A binder at this site must satisfy a mixed surface, where aromatic and aliphatic side chains that favor burial lie among polar and charged groups that need water or a partner. The mostly helical site belongs to a TetR family transcriptional regulator from Actinomycetes. All structures and binding effects here are computed, and none is measured in a laboratory.

Target sequence: MPRIDAPTIAEHRAHRRRVLLDAARALLVENPHEAPSLTAVAARAGLPRSSVYEYFPSAKDMLLELVQEVLPNWSRRVNAAMDAAGTPGEKVLAYATANLRLVAEGEHALATALIQSVPGDQVDASTQLMHDQMSQPLCAAVEQLGVPDPATTARLISSVVYTASRMIEDGAETSAVDARVRELLAPFLLGHV

Starting minibinder: MTRRDRRQARAALRALREIGDAEALELARLFEAGEIDVDTFRRKFLAYVAFFGYPAYDEVMRQ

A model of the two together, with the target as the first chain:
């Protein structure tokens, strides 16, 4: 039976890097309007301030790594929910529900806060990637419905999801909003099997 | 501020007023009052519209 040795230096560093990123995420979720300092992150993680600089040269470097984790994760979760669904109409409903769940978890507020903090030359690339990753799968599913104007249909559906997301961020109960979105969209989406 | 920056800011202001919710109108107000600079305004706008395939993203980036 192989023995489990103490973590390697690389494993130990990876763990502490993860702990720091989790602390930064938590601080941003708690206060989305203020990027956390490395000092605040160290304190939250239970680590000395000096040790944080071993992992991140600046707060901007730390926040850039977070944005590169958060944005692809959002797209991955939405696409996984869509891929698990059967029909194109079910994929569009899964898209809507997955987005509302991510919003309810604070992921939109987190991503918005992160975009405020990244270097300026990363803003366009990050937001463009997110925009394309979100719009392309929705458009593809709507095209599979066989409706007369899939582009317009996808835009209208996006507007419903956006409005629902704003309601959730303003304090509406997530399951109630999701139920209304489903009531509005499902007769159309599931009637086009 | 470049000509492109001015065109994008005008398009973003139009889009925010058409969206018309409290957050969108506050962002437009902050920029027009000079309380935030064009870079901050642009970042907030793009983050606001990128996540849901919102058509305003395409309109502004096309400028």

The binder has 63 residues, and every residue named with a higher number belongs to the target.

## F51L

Problem: What is the predicted binding outcome of F51L?

Solution: A large reduction. The binder's loop residue Phe51 nestles against target Leu71, Trp74, His108, Ala111 and Met130. The mutant cannot be placed reliably, so the smaller leucine may not fill this pocket. The starting design stays.

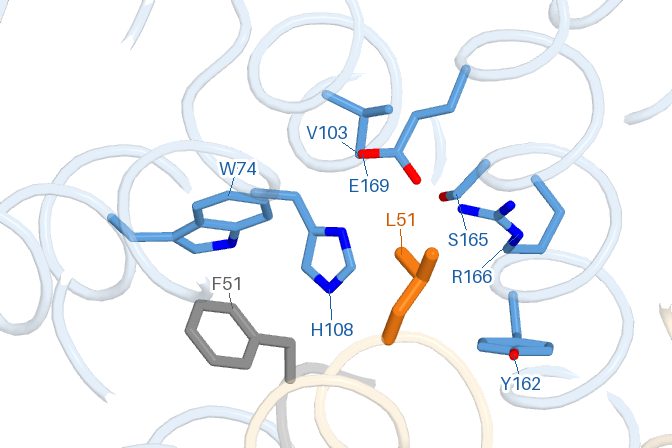
F51L is overlaid on the earlier pose near Trp74, His108 and Tyr162, with the old side chain gray, the new one orange and target residues blue. Throughout, dashed lines are the polar contacts of just the one model drawn; the discussion ignores those that don't recur across predictions.

## L46I/Y48K

Problem: True or false: L46I/Y48K would boost predicted affinity.

Solution: True, it goes up. In binder helix 3, Ile46 keeps leucine's contact with target Thr127 and adds Ile115. Lys48 retains a hydrogen bond to Tyr162, though it loses the ring's packing and sits near positively charged Arg166. Better hydrophobic fit may outweigh that repulsion, but neither mutation is tested alone. Both enter the best design so far.

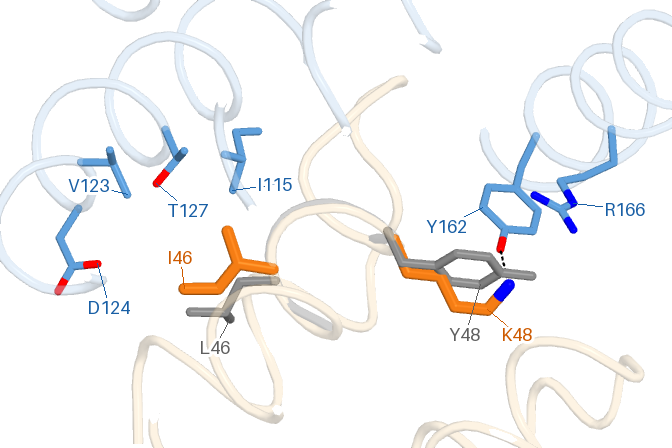
L46I/Y48K is shown with target Ile115, Thr127, Tyr162 and Arg166.

## R43L

Problem: Relative to the best design so far, is R43L modelled as tighter or looser?

Solution: Looser, so it is dropped. Arg43 in helix 3 hydrogen-bonds to the backbone of target Gln116 and rests against Pro119. Leucine only touches Gln116, and its inability to donate that bond probably matters.

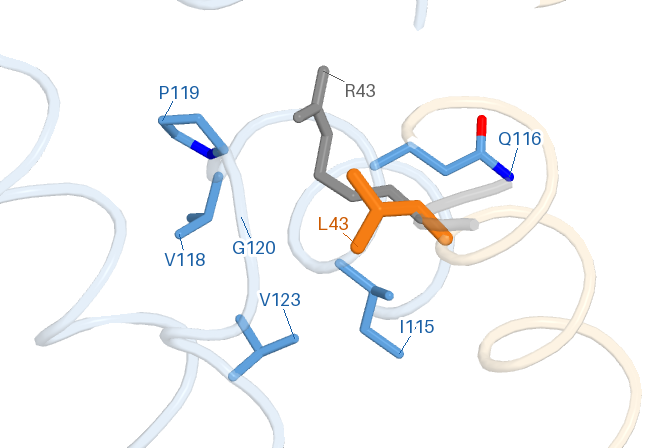
R43L is shown with target Gln116 and Pro119.

## P55D

Problem: What does P55D do to computed binding?

Solution: There is no meaningful shift, and proline stays. In helix 4, Asp55 keeps the contact with target Arg155 and adds a salt bridge to it. Binder Glu23 meanwhile loses its bridge to Arg166, so gains and losses may cancel.

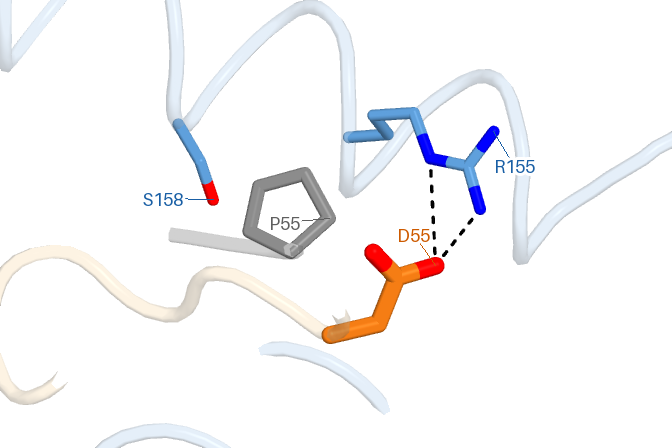
P55D is shown with target Arg155 and Ser158.

## R43Y/Y57R

Problem: True or false: R43Y/Y57R would raise expected affinity.

Solution: False; it falls steeply, and the pair is discarded. The mutations replace Arg43 and helix 4's Tyr57, which bond to the target backbone at Gln116 and Gln128, respectively. No dependable bound structure emerges, leaving the cause unresolved.

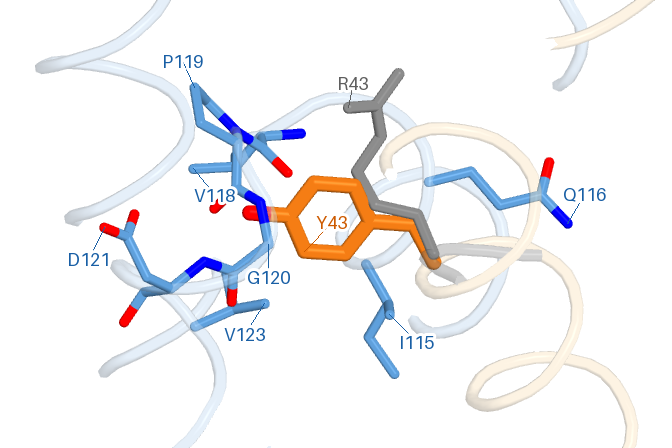
R43Y is overlaid on the earlier pose near target Gln116 and Pro119.

## R42G/F52Y

Problem: Is R42G/F52Y predicted to bind more tightly or more loosely than the best design so far?

Solution: Far more loosely, and neither mutation is kept. Gly42 gives up helix 3's salt bridge to target Asp124. In the loop, Tyr52 gains hydrogen bonds to His108 and Ser165 but loses phenylalanine's contacts with Trp74, Asn99 and Val103. Either change could contribute.

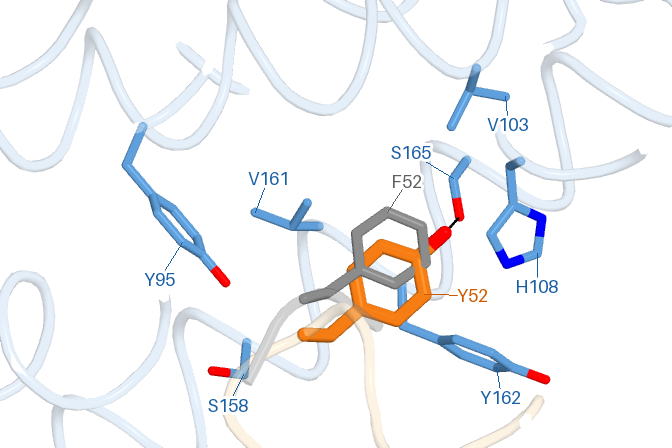
F52Y is shown with target Val103, His108 and Ser165.

## A47M/Y57E

Problem: What is the modelled outcome of A47M/Y57E?

Solution: A large reduction in binding, so both are dropped. Ala47 in helix 3 fits against target Thr112, Ile115 and Gln116, where methionine may be too long. Glutamate removes the Tyr57 ring that lies against Gln128 and His131. Without a reliable pose, both explanations remain tentative.

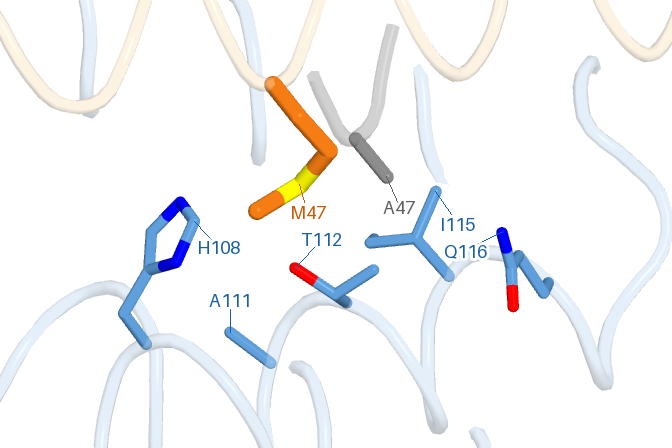
A47M is shown with target Thr112, Ile115 and Gln116.

## R43L/A50Y

Problem: True or false: R43L/A50Y would strengthen predicted binding.

Solution: False; it weakens greatly, and the pair is rejected. Leu43 again lacks the bond to target Gln116. Tyr50, also in helix 3, reaches Ile115, Thr127 and Met130, while binder Ile46 and Ala47 lose Ile115. R43L alone costs less, suggesting that the added ring crowds out its neighbours.

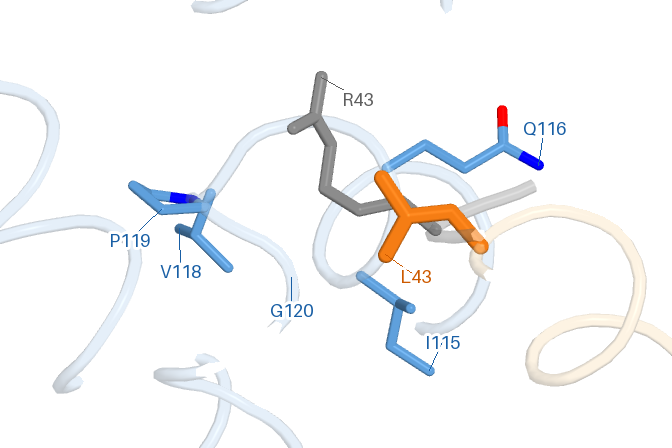
R43L is shown with target Gln116, Pro119 and Gly120.

## R43W/F52M

Problem: Against the best design so far, is R43W/F52M computed to be tighter or looser?

Solution: Much looser, so neither is retained. Trp43 touches target Thr112 and Gln116 without arginine's hydrogen bond. Met52 preserves its backbone bonds but packs only against Tyr162. An underfilled pocket is plausible, although the mutations' effects cannot be separated.

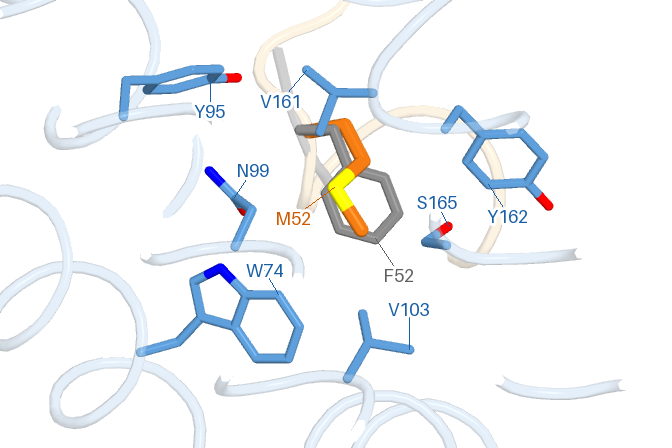
F52M is shown with target Trp74, Val103 and Tyr162.

## F52Y

Problem: What is the predicted outcome of F52Y alone?

Solution: A reduction in binding, and phenylalanine stays. Tyr52 still meets target Val103, Tyr162 and Ser165 but loses Trp74, Asn99, His108 and Val161. The pocket seems to accommodate the hydroxyl poorly. The larger drop with R42G/F52Y suggests that glycine adds its own cost.

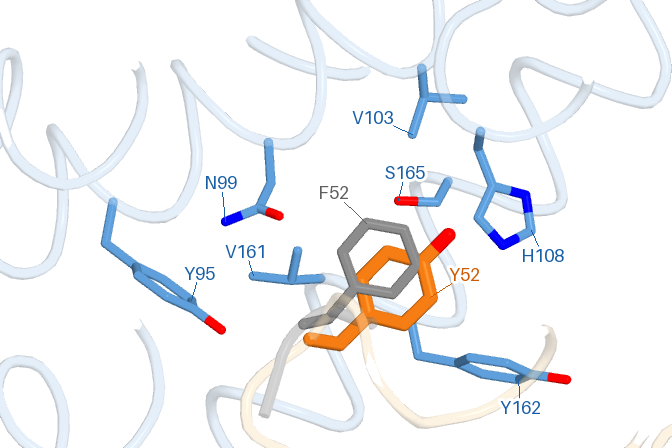
F52Y is shown with target Asn99, Val103, Val161 and Tyr162.

## D58S

Problem: True or false: D58S would boost modelled affinity.

Solution: False; it drops sharply, so aspartate remains. In helix 4, Ser58 keeps a hydrogen bond to target His131 and removes a like-charge pairing with Asp132. However, it no longer packs against His131, and binder Glu23 loses its bridge to Arg166. These losses may contribute but do not clearly explain so large a fall.

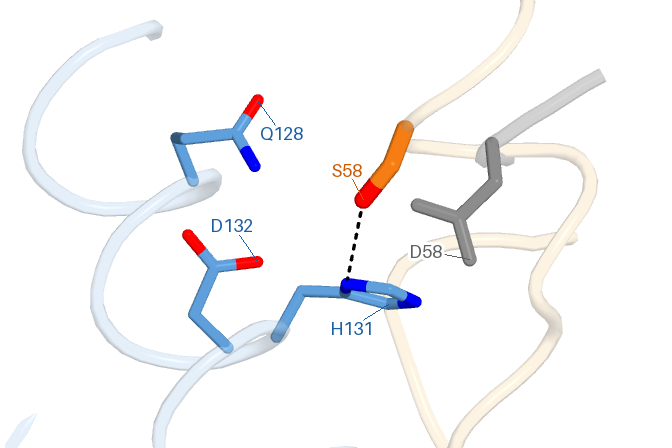
D58S is shown with target Gln128, His131 and Asp132.

## R42F

Problem: Is R42F expected to be tighter or looser than the best design so far?

Solution: Neither; predicted affinity is about level, and the mutation is not adopted. Phe42 makes no lasting target contact, so arginine's bridge to Asp124 appears dispensable. Glycine's apparent cost here may instead reflect its poor support for a helix.

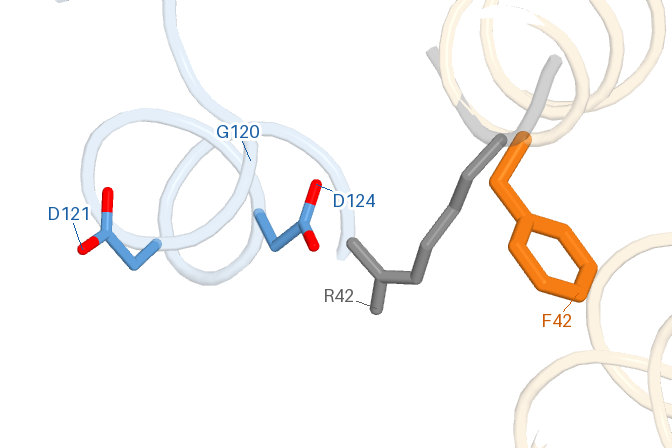
R42F is shown with target Gly120, Asp121 and Asp124.

## A56P

Problem: What is the computed binding outcome of A56P?

Solution: An improvement, making this the best design so far. Neither alanine nor proline holds a target contact, so the effect seems indirect. Proline may stiffen the beginning of helix 4 beside the binding loop. Elsewhere, binder Ile19 and Asp21 gain contacts with target Tyr162, while backbone bonds to His131 and Ser158 disappear.

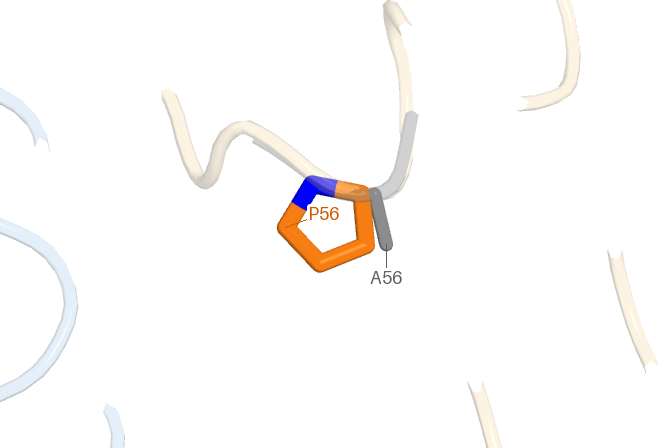
A56P is shown with no target residue close enough to draw.

## F52N

Problem: True or false: F52N would increase predicted affinity.

Solution: False; it decreases greatly, and the mutant is discarded. Asn52 keeps the backbone bond to target Tyr95 and leans against that residue, but all the ring's packing is gone. A small polar amide probably cannot replace that buried nonpolar surface.

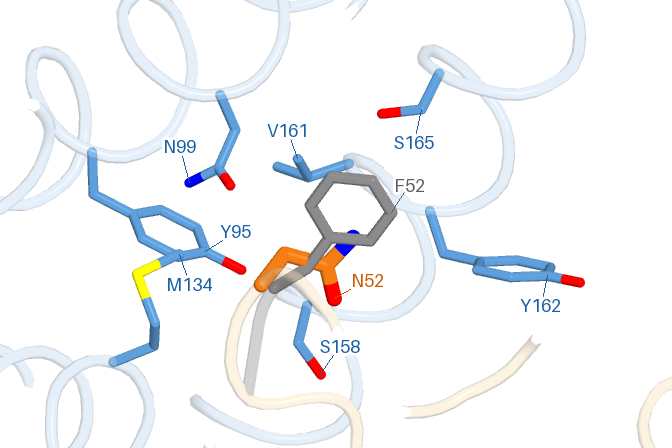
F52N is shown with target Tyr95, Val161 and Tyr162.

## G53T

Problem: Compared with the best design so far, is G53T modelled as tighter or looser?

Solution: Far looser, so glycine stays. Gly53 in the loop only grazes the target. Threonine bonds to Tyr95 and Ser158 and presses against His131, Met134 and Ser135, yet binder Phe52 loses Val161 and Tyr57 loses its bond to Gln128. A branched side chain may distort a loop that needs glycine's small size or flexibility.

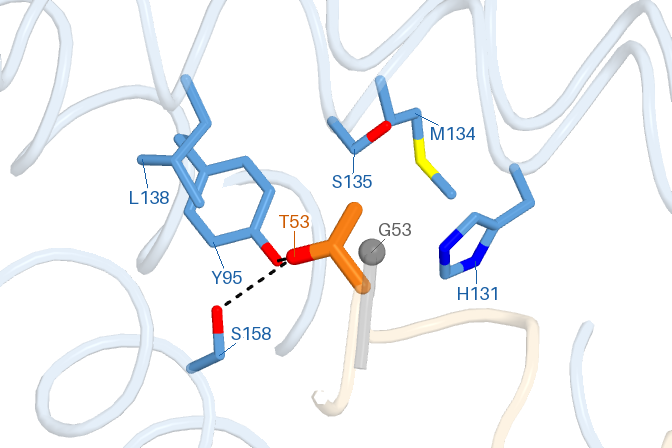
G53T is shown with target Tyr95, His131, Met134 and Ser158.

## E23K/Y54I

Problem: What does E23K/Y54I do to expected binding?

Solution: It causes a large reduction, and both are dropped. Charge reversal in helix 2 trades a salt bridge with target Arg166 for one with Asp170. In the loop, Ile54 keeps Tyr162 but loses tyrosine's contact with Ser159. Either the new pairing or the missing ring could be responsible.

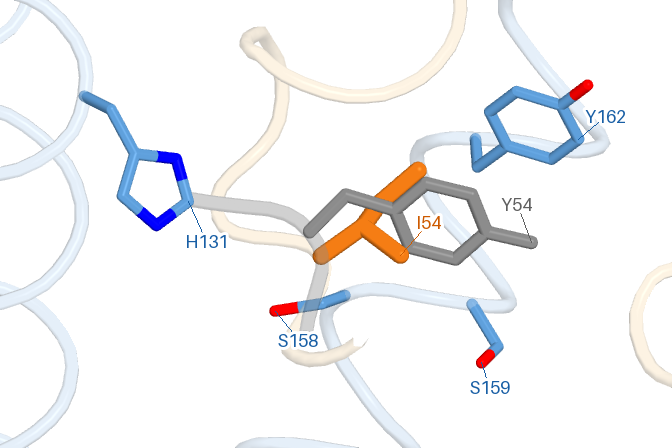
Y54I is shown with target Ser159 and Tyr162.

## F51P/D58G

Problem: True or false: F51P/D58G would improve computed affinity.

Solution: False; it falls a long way, and neither is kept. Pro51 still meets target Trp74, His108 and Met130 but loses Ala111 and Ile115, while Gly58 scarcely reaches His131. Both losses may matter, since earlier single mutations at each position also fare badly.

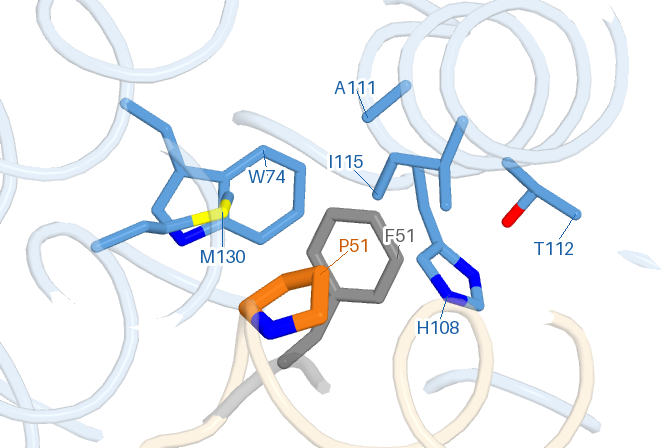
F51P is shown with target Trp74, Ala111, Ile115 and Met130.

## What the predictions favor

The best design overall carries L46I/Y48K/A56P. It is predicted to bind far better than the start, with a confidently modelled interface.

Final sequence: MTRRDRRQARAALRALREIGDAEALELARLFEAGEIDVDTFRRKFIAKVAFFGYPPYDEVMRQ

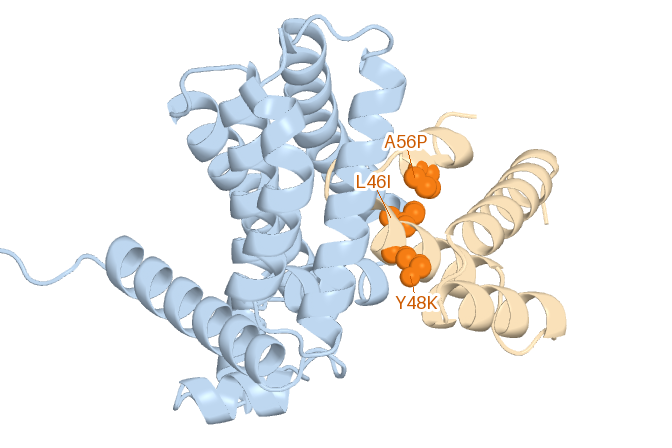
The final complex has the target in pale blue and the binder in pale orange, with side chains changed from the start as orange spheres.

The predictions favor a binder loop with phenylalanines at 51 and 52, filling the space around target Trp74 and His108, followed by glycine at 53. Helix 3 does best with Arg43 bonding to the target backbone and with Ile46 and Lys48 together. Helix 4 favors Pro56, apparently for shape, and Asp58 against target His131. Paired mutations give less certain support for small residues at 47 and 50, tyrosines at 54 and 57, and an acid at 23.

The predictions argue against shrinking the phenylalanines, adding polarity at 52, crowding the loop or putting glycine in the helices. Salt bridges at 42 and 55 seem to count for little, and added contacts appear less valuable than preserving the fit of the aromatic loop.